Interviewer: A tyrosine stands out on one strand of our target, a DUF4279 domain-containing protein from Pseudomonadota. The target sequence is: MASNKARAHFTLSGYHFDPDDITRLLGIEPTSVDASGAHSPLDKPVISSWELSTETMTDNIDVYKMTDVIIKKIEPAKEKILQVIKSHNLSPRISVVLVLSADKGETCPDVGFGARTIRFLADIGAFINVDYQLSERPKL

The starting minibinder is: MSKDEILARVKLGKGRSTLTFKVSEDIGEINLRGYIIEELKELEESIESGEEVVESERIVRLN

Predicted starting complex, target first:
């Protein structure tokens, strides 16, 4: 018996930047970073990222609430976020990652974004990304 | 005028899909459940028929 799984995260991504600079400039600790591109050669663009994520949820999944939690954490730093996007040429994104159960008793949760979330994302020029897949069924 | 349309890039591959779009203030509120359910039905049908899922990309209208 498998349940739905969902995770949400906000990401600032780009090339040739050190995510530790973003932590320092925003005053917000990320959940994870990828510094692969921090020192890459200019002719070999490698993506780096700064990520703030929820935990993975398996019960009472509410994507509106999950994204709202993220927005509330970053909203006070809106002007600083705009500054680092510009100074480091970053792409802002909020993502929802879904692994959906094929089990009869599980239904797809609402995958939605309220007006406050949309307004904030639009103000910073962000993308919304939804990654979704079916959980594998046991084979006979 | 394309400002009233919400256009998303959908990428399909090996049992998972991604949907990506730029957020504009015109959107207000959006819920994608119905779209995701419809896409998952198509994916499930492909798996049941035994067809290999070919990576693909298309632009869709969400509204």
């Amino acid at each position: 018996m498998a349940s739905n799984k969902a995770r949400a995260h906000f990401t600032l991504s780009g090339y040739h930047f050190d995510p530790d600079d973003i932590t320092r400039l925003l005053g917000i600790e990320p959940t994870s970073v990828d510094a692969s591109g921090a020192h890459s050669p200019l002719d070999k663009p490698v993506i780096s990222s700064w990520e703030l994520s929820t935990e993975t949820m398996t019960d009472n999944i509410d994507v509106y609430k999950m994204t709202d939690v993220i927005i509330k954490k970053i909203e006070p730093a809106k002007e600083k976020i705009l500054q680092v996007i510009k100074s480091h040429n970053l792409s802002p994104r909020i993502s929802v990652v879904l692994v959906l159960s094929a089990d009869k008793g599980e239904t797809c949760p609402d995958v939605g974004f309220g007006a406050r979330t949309i307004r904030f994302l639009a103000d910073i020029g962000a993308f919304i990304n939804v990654d979704y897949q079916l959980s594998e069924r046991p084979k006979l | 005028m394309s400002k009233d349309e919400i256009l998303a890039r959908v990428k399909l591959g090996k049992g998972r899909s991604t949907l990506t779009f730029k957020v504009s203030e015109d959107i207000g509120e959006i819920n994608l459940r119905g779209y995701i359910i419809e896409e998952l039905k198509e994916l499930e049908e492909s798996i049941e028929s035994g067809e290999e899922v070919v990576e693909s990309e298309r632009i869709v209208r969400l509204n």

Designer: That is Tyr132, on the strand that pairs with the binder's second strand. The binder has 63 residues, and anything we number higher is the target's. All structures and binding effects here are computed, not measured.

Interviewer: The first mutant combines Thr20→Leu, Phe21→Tyr and Glu44→Trp. Thr20 touches Phe127 and hydrogen-bonds to Asn129, Phe21 rests on Ile128, and Glu44 salt-bridges Arg137. Summarise the predicted effect.

Designer: Reduced binding. Trp44 reaches Ala102 and Leu134, but the Asn129 bond, Ile128 packing and salt bridge disappear. Any of those losses could matter.

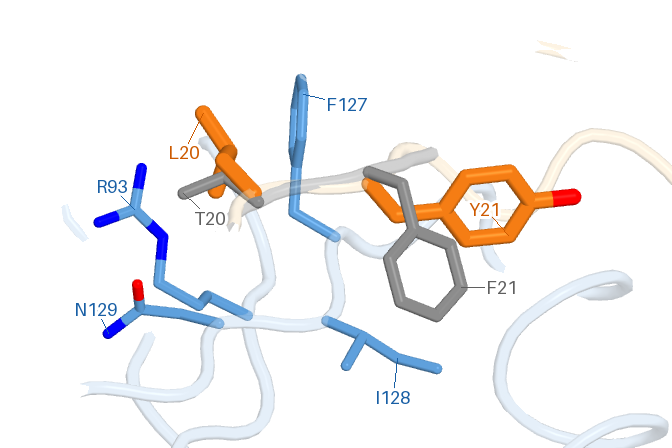
Thr20→Leu and Phe21→Tyr near Phe127, Ile128 and Asn129, with old side chains gray, new ones orange and target residues blue. Throughout, dashed lines are the polar contacts of just the one model drawn; the text counts only contacts that most of the models share.

Interviewer: Next come Ser17→Leu, Thr20→Ser and Ile36→Lys. Ser17 lies against Tyr132, Thr20 against Phe127, and Ile36 against Val111 and Tyr132. Tighter or looser in the model?

Designer: Neither, really. Ser20 keeps the Asn129 bond, while Lys36 bonds to Cys108's backbone and salt-bridges Asp110. Those polar gains may offset lost packing.

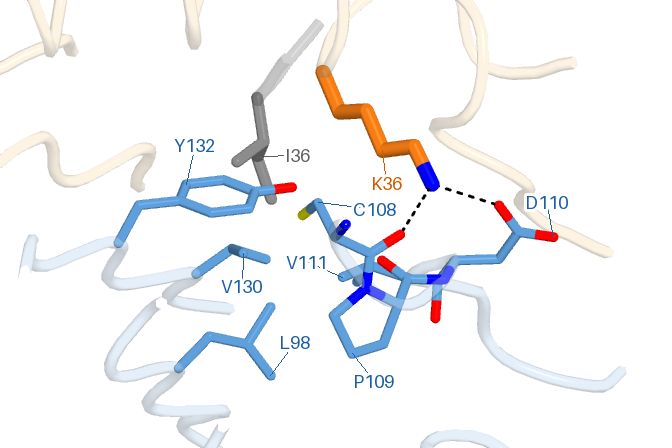
Ile36→Lys beside Cys108, Asp110, Val111 and Tyr132.

Interviewer: Take Arg16→Phe, Glu29→Pro and Arg33→Gln. Arg16 salt-bridges Asp131, Glu29 bonds to Tyr64, and Arg33 to Cys108's backbone. Stronger or weaker, as predicted?

Designer: About on par. The first two interactions go, but Gln33 bonds to the backbones of Cys108 and Pro109, perhaps compensating.

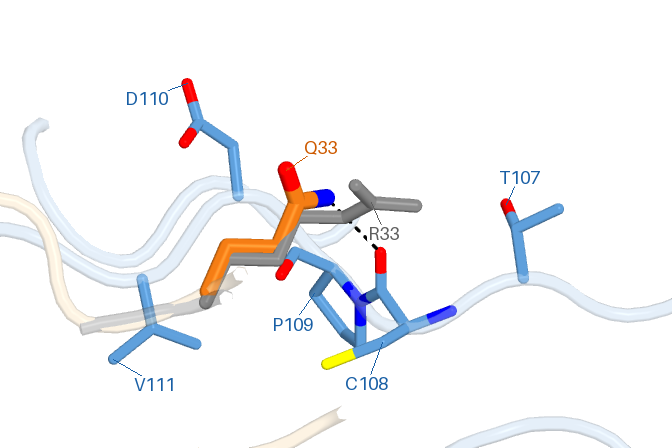
Arg33→Gln beside Cys108, Pro109 and Asp110.

Interviewer: Leu32, in a loop, pairs its backbone with Val111. What consequence is expected from Leu32→Arg?

Designer: Enhanced binding, making this the best design so far. The pairing stays, Gly15 bonds to Leu134, and Ile30 reaches Tyr64 and Ile118. Arginine adds no contact itself, so the benefit may be indirect.

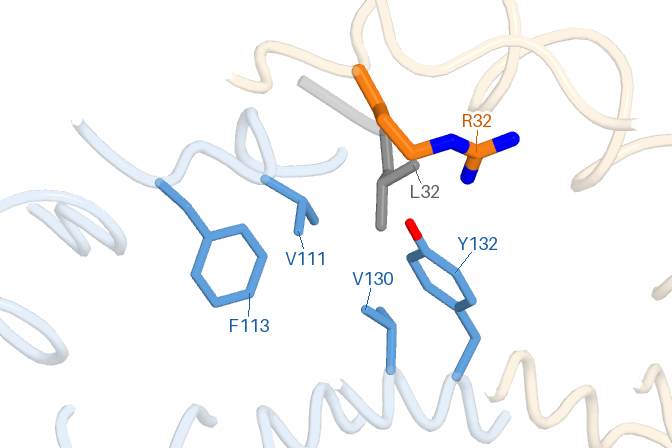
Leu32→Arg near Val111, Phe113 and Val130.

Interviewer: Now Ile36→Lys alone, replacing a helix residue that touches Cys108, Val111 and Tyr132. Is the prediction tighter or looser?

Designer: Far looser, with no reliable placement of the binder. Lysine was tolerated earlier, so context seems to matter; perhaps it crowds Arg32 with positive charge.

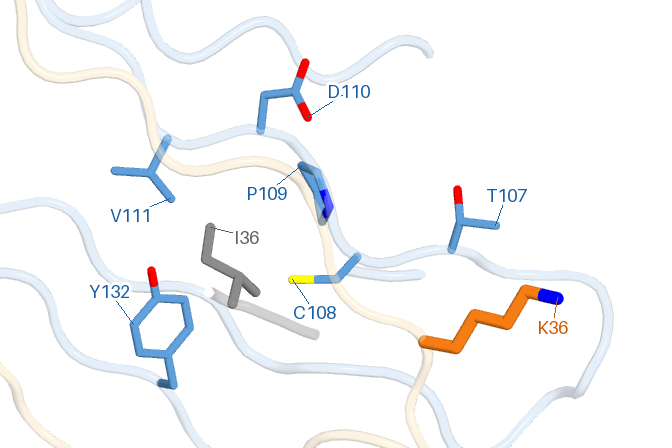
Ile36→Lys laid onto the earlier design's pose, near Cys108, Asp110 and Val111.

Interviewer: Glu39 only grazes Tyr132. Is Glu39→Phe modelled as stronger or weaker than the best design so far?

Designer: Much weaker. No dependable complex emerges, and that faint original contact doesn't explain why.

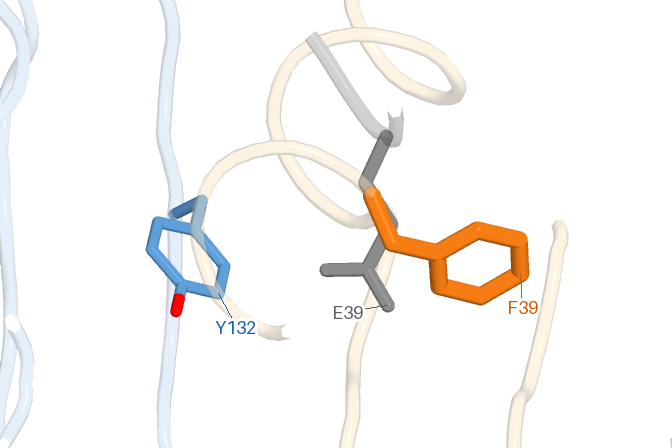
Glu39→Phe laid onto the earlier design's pose, beside Tyr132.

Interviewer: Consider Leu12→Arg, Ser17→Leu and Glu25→Lys. Leu12 has no lasting target contact, Ser17 pairs with Tyr132, and Glu25 brushes Ala122. Sum up the prediction.

Designer: Greatly reduced binding, and the docking is uncertain. Arg12 might disturb the binder's first strand, but the mutations can't be separated.

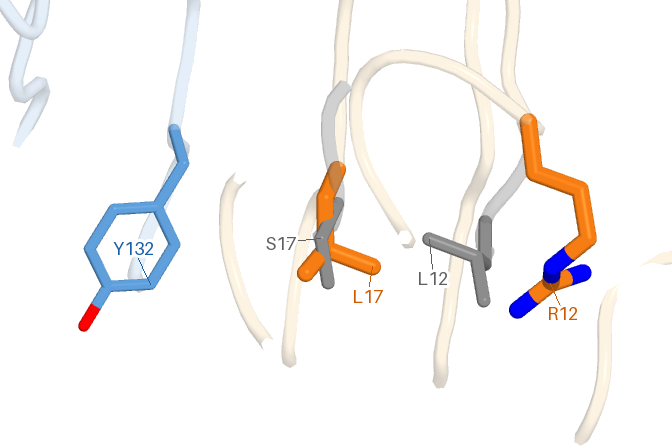
Ser17→Leu and Leu12→Arg, with the target's Tyr132.

Interviewer: And Arg16→Lys, Ser17→Leu and Glu25→Met? Arg16 meets Asp131 and Gln133, Ser17 meets Tyr132, and Glu25 skims Ala122. Tighter or looser, computationally?

Designer: Much looser. Lys16 loses the salt bridge, and Ile27 and Ile30 lose hydrophobic contacts. An earlier mutant managed without that bridge, so the wider loosening may matter more.

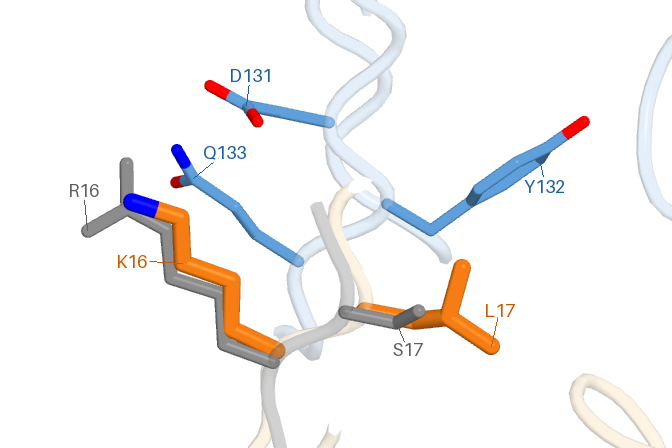
Ser17→Leu and Arg16→Lys along Asp131, Tyr132 and Gln133.

Interviewer: Next are Gly15→Phe, Leu19→Tyr and Asn31→Ile. Gly15 and Leu19 make backbone bonds to Leu134 and Val130; Asn31 lightly touches Tyr64 and Asp110. Would you expect a stronger binder?

Designer: A far weaker one, without a trustworthy binding position. Bulky rings might obstruct strand pairing, though no single mutation can be blamed.

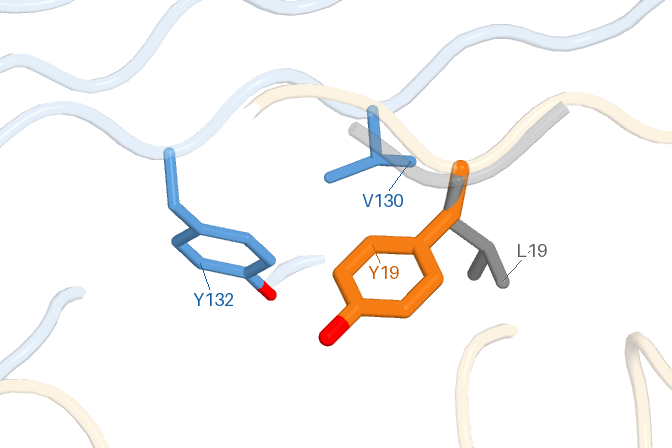
Leu19→Tyr near Val130 and Tyr132.

Interviewer: What is the computed effect of Ser17→Leu, Ile36→Lys and Ile47→Glu? The old residues touch Tyr132, Val111 and Leu134, respectively.

Designer: Sharply reduced binding, with no clear arrangement. Lys36 alone does that in this background, so we learn little about the others.

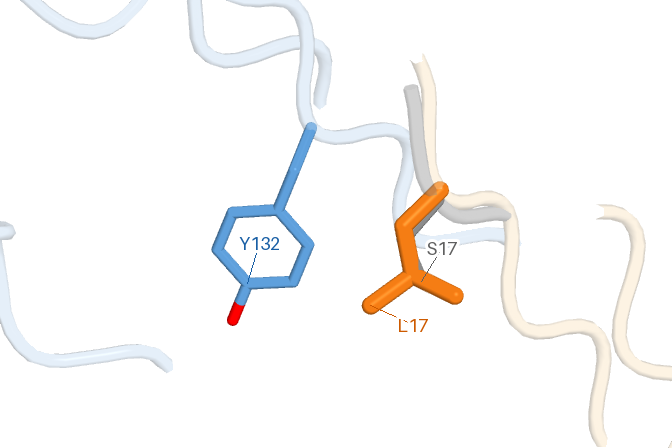
Ser17→Leu beside Tyr132.

Interviewer: Glu44 now rests against Leu134. Does Glu44→Tyr tighten or loosen predicted binding?

Designer: It loosens it greatly. The ring reaches Leu100 and Cys108, while Ile30 loses its bonds to Tyr64 and Phe113. Accommodating the ring may pull that loop out of place.

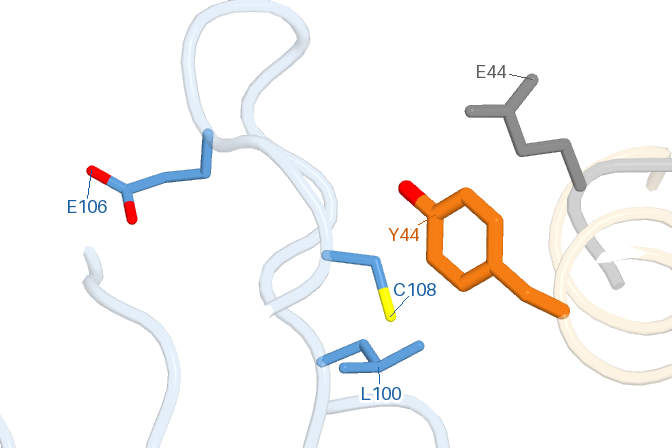
Glu44→Tyr near Leu100 and Cys108, with the old binder laid onto the new pose.

Interviewer: Phe21 pairs with Ile128 and leans on it. Is Phe21→Val predicted stronger or weaker?

Designer: Far weaker, with no convincing complex. Valine is probably too small to replace the ring's hydrophobic packing.

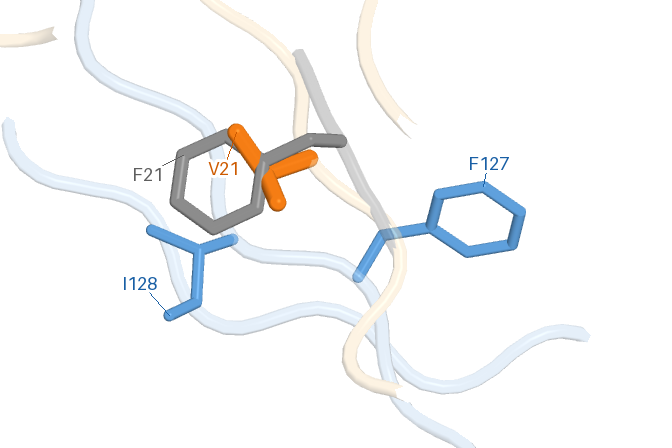
Phe21→Val near Phe127 and Ile128.

Interviewer: Now Ser17→Leu, Arg32→Leu and Val60→Ile. Ser17 pairs with Tyr132, Arg32 with Val111, and Val60 stays clear of the target. Summarise the modelled consequence.

Designer: Enhanced binding, and this becomes the best design so far. Both backbone pairings persist and Arg16 gains packing on Asp131, but the contacts hardly explain it. Leucine returns at 32 despite arginine's earlier gain, so the combination may be what counts.

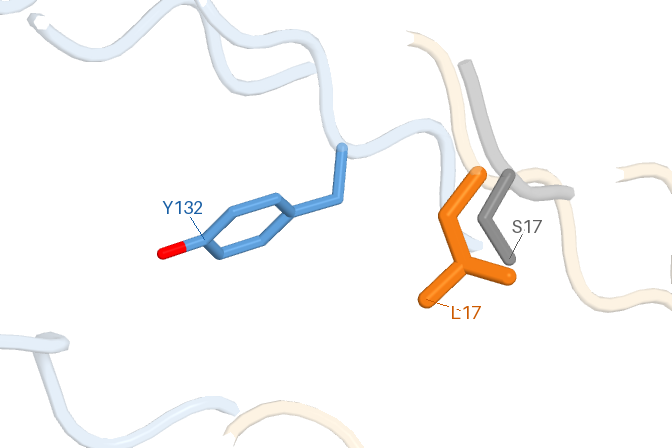
Ser17→Leu next to Tyr132.

Interviewer: Ile47 touches Leu134 and Glu136. Tighter or looser after Ile47→Glu, by prediction?

Designer: Neither. Glu47 still touches Leu134, suggesting this part of the helix tolerates charge.

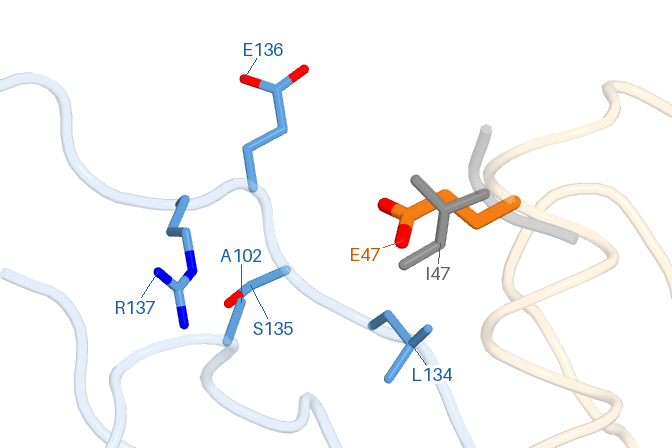
Ile47→Glu near Leu134, Glu136 and Arg137.

Interviewer: Take Lys22→Gln, Glu25→Ala and Leu40→Phe. Lys22 lies on Phe127, Glu25 sits near the like-charged Asp123, and Leu40 brushes Tyr132. Is the expected binding stronger or weaker?

Designer: About level. Gln22 bonds to Gly125's backbone, Ala25 removes the repulsion, and Phe40 meets Tyr132 and Leu134. Lost packing at Val23 and Ile30 may cancel the gains.

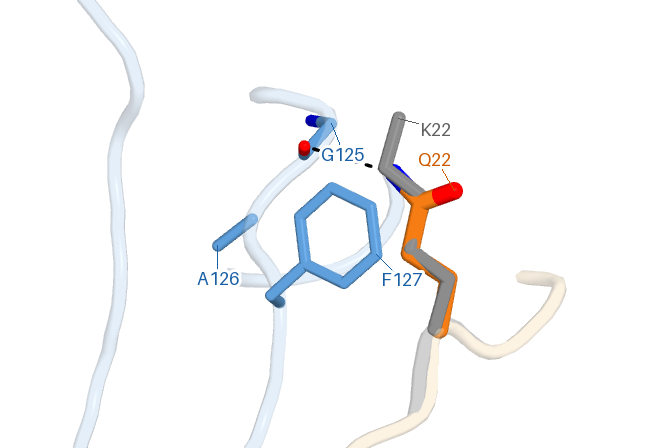
Lys22→Gln beside Gly125, Ala126 and Phe127.

Interviewer: Then Leu19→Asn, Glu29→Lys and Glu48→Ile. Leu19 pairs with Val130, Glu29 bonds to Tyr64, and Glu48 has no regular partner. What effect is computed?

Designer: Essentially unaltered binding. Asn19 keeps the pairing, which needs only backbone atoms. Lys29 lets go of Tyr64, but Ile30's backbone picks it up.

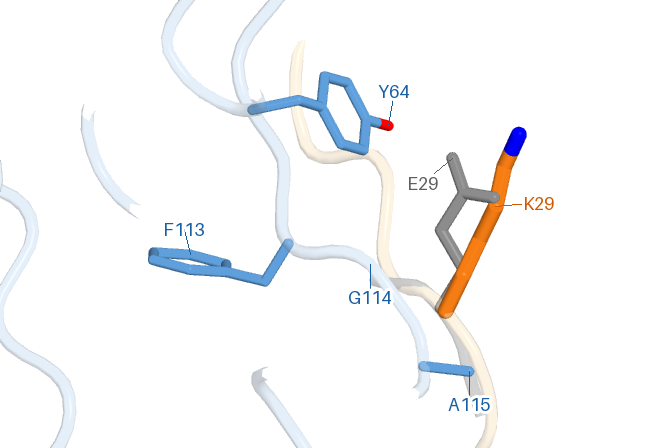
Glu29→Lys near Tyr64 and Gly114.

Interviewer: How about Ile27→Val, Leu32→Ile and Glu44→Ala, whose old residues contact Ile118, Val111 and Leu134, respectively? Tighter or looser in the model?

Designer: Much the same. The shorter side chains at 27 and 44 retreat from the target, while Ile32 nestles against Val111 and Val130, plausibly an even trade.

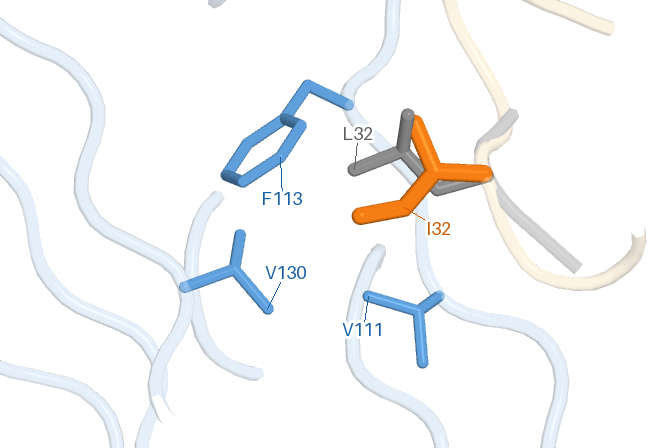
Leu32→Ile among Val111, Phe113 and Val130.

Interviewer: Next, Leu17→Val, Leu19→Phe and Arg33→Leu. The leucines pair with Tyr132 and Val130, and Arg33 bonds to Cys108's backbone. Stronger or weaker, as predicted?

Designer: Weaker. Val17 and Phe19 both touch Tyr132, but Leu33's side chain cannot hydrogen-bond, and Ile30 slips off Phe113. Either loss might contribute.

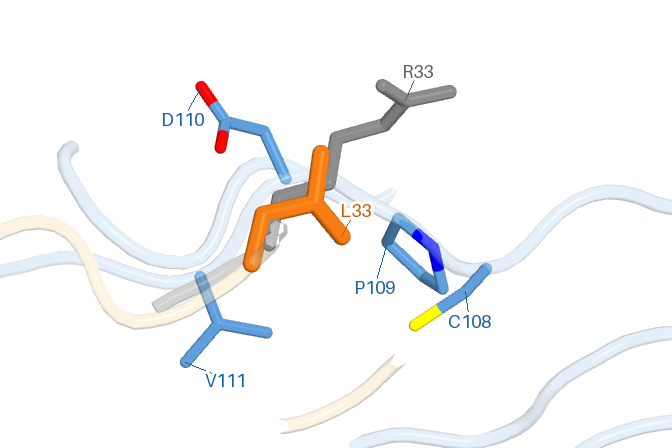
Arg33→Leu beside Cys108 and Asp110.

Interviewer: Consider Asn31→Asp, Ile36→Lys and Glu39→Phe. Asn31 bonds to Tyr64, Ile36 touches Cys108, Val111 and Tyr132, and Glu39 has no steady partner. Summarise the prediction.

Designer: Enhanced binding, so these mutations stay. Asp31 gives up the Tyr64 bond, Lys36 bonds to Cys108's backbone and salt-bridges Asp110, and Phe39 settles on Tyr132. Lys36 and Phe39 each fared badly alongside Arg32. Perhaps Leu32 and the acidic Asp31 suit them better, but no mutant isolates the cause.

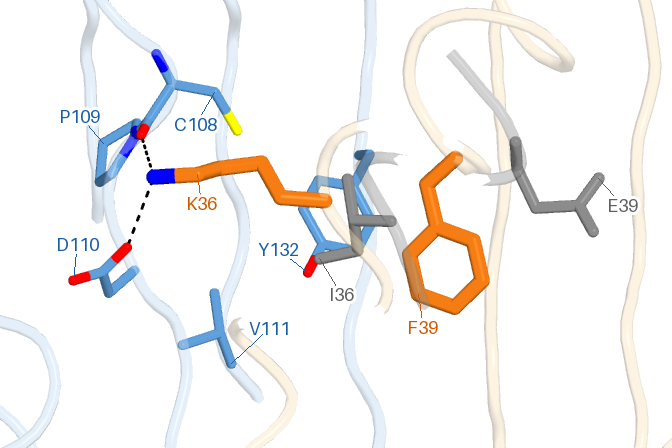
Ile36→Lys and Glu39→Phe near Cys108, Asp110 and Tyr132.

Interviewer: Which design is best overall?

Designer: That last one, carrying Ser17→Leu, Asn31→Asp, Ile36→Lys, Glu39→Phe and Val60→Ile. It is predicted to bind far better than the start, with a confidently modelled interface. Its sequence is: MSKDEILARVKLGKGRLTLTFKVSEDIGEIDLRGYKIEFLKELEESIESGEEVVESERIIRLN

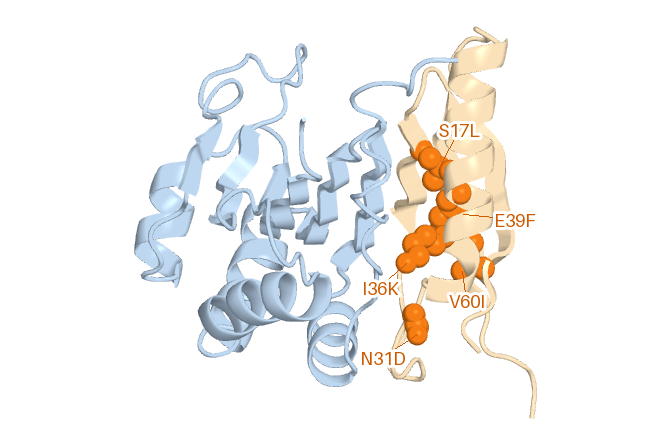
The final complex, with the target pale blue, the binder pale orange and side chains differing from the start as orange spheres.

Interviewer: So what does this target want from a binder?

Designer: The predictions favor backbone pairing in two places: binder positions 15, 17, 19 and 21 along Leu134 to Ile128, and 30 and 32 against Phe113 and Val111. They favor phenylalanine at 21, a small hydroxyl at 20 for Asn129, and hydrophobic side chains at 23 and 30 near Ile118. Tyr132 suits leucine at 17 and phenylalanine at 39, while Cys108 and Asp110 suit hydrogen-bond donors or positive charges at 33 and 36.

They disfavor shrinking Phe21 to valine, tyrosine at 44 and, less certainly, rings at 19. Lys36 and Phe39 look favorable in combination with Asp31 and Leu32, and are best avoided alongside Arg32.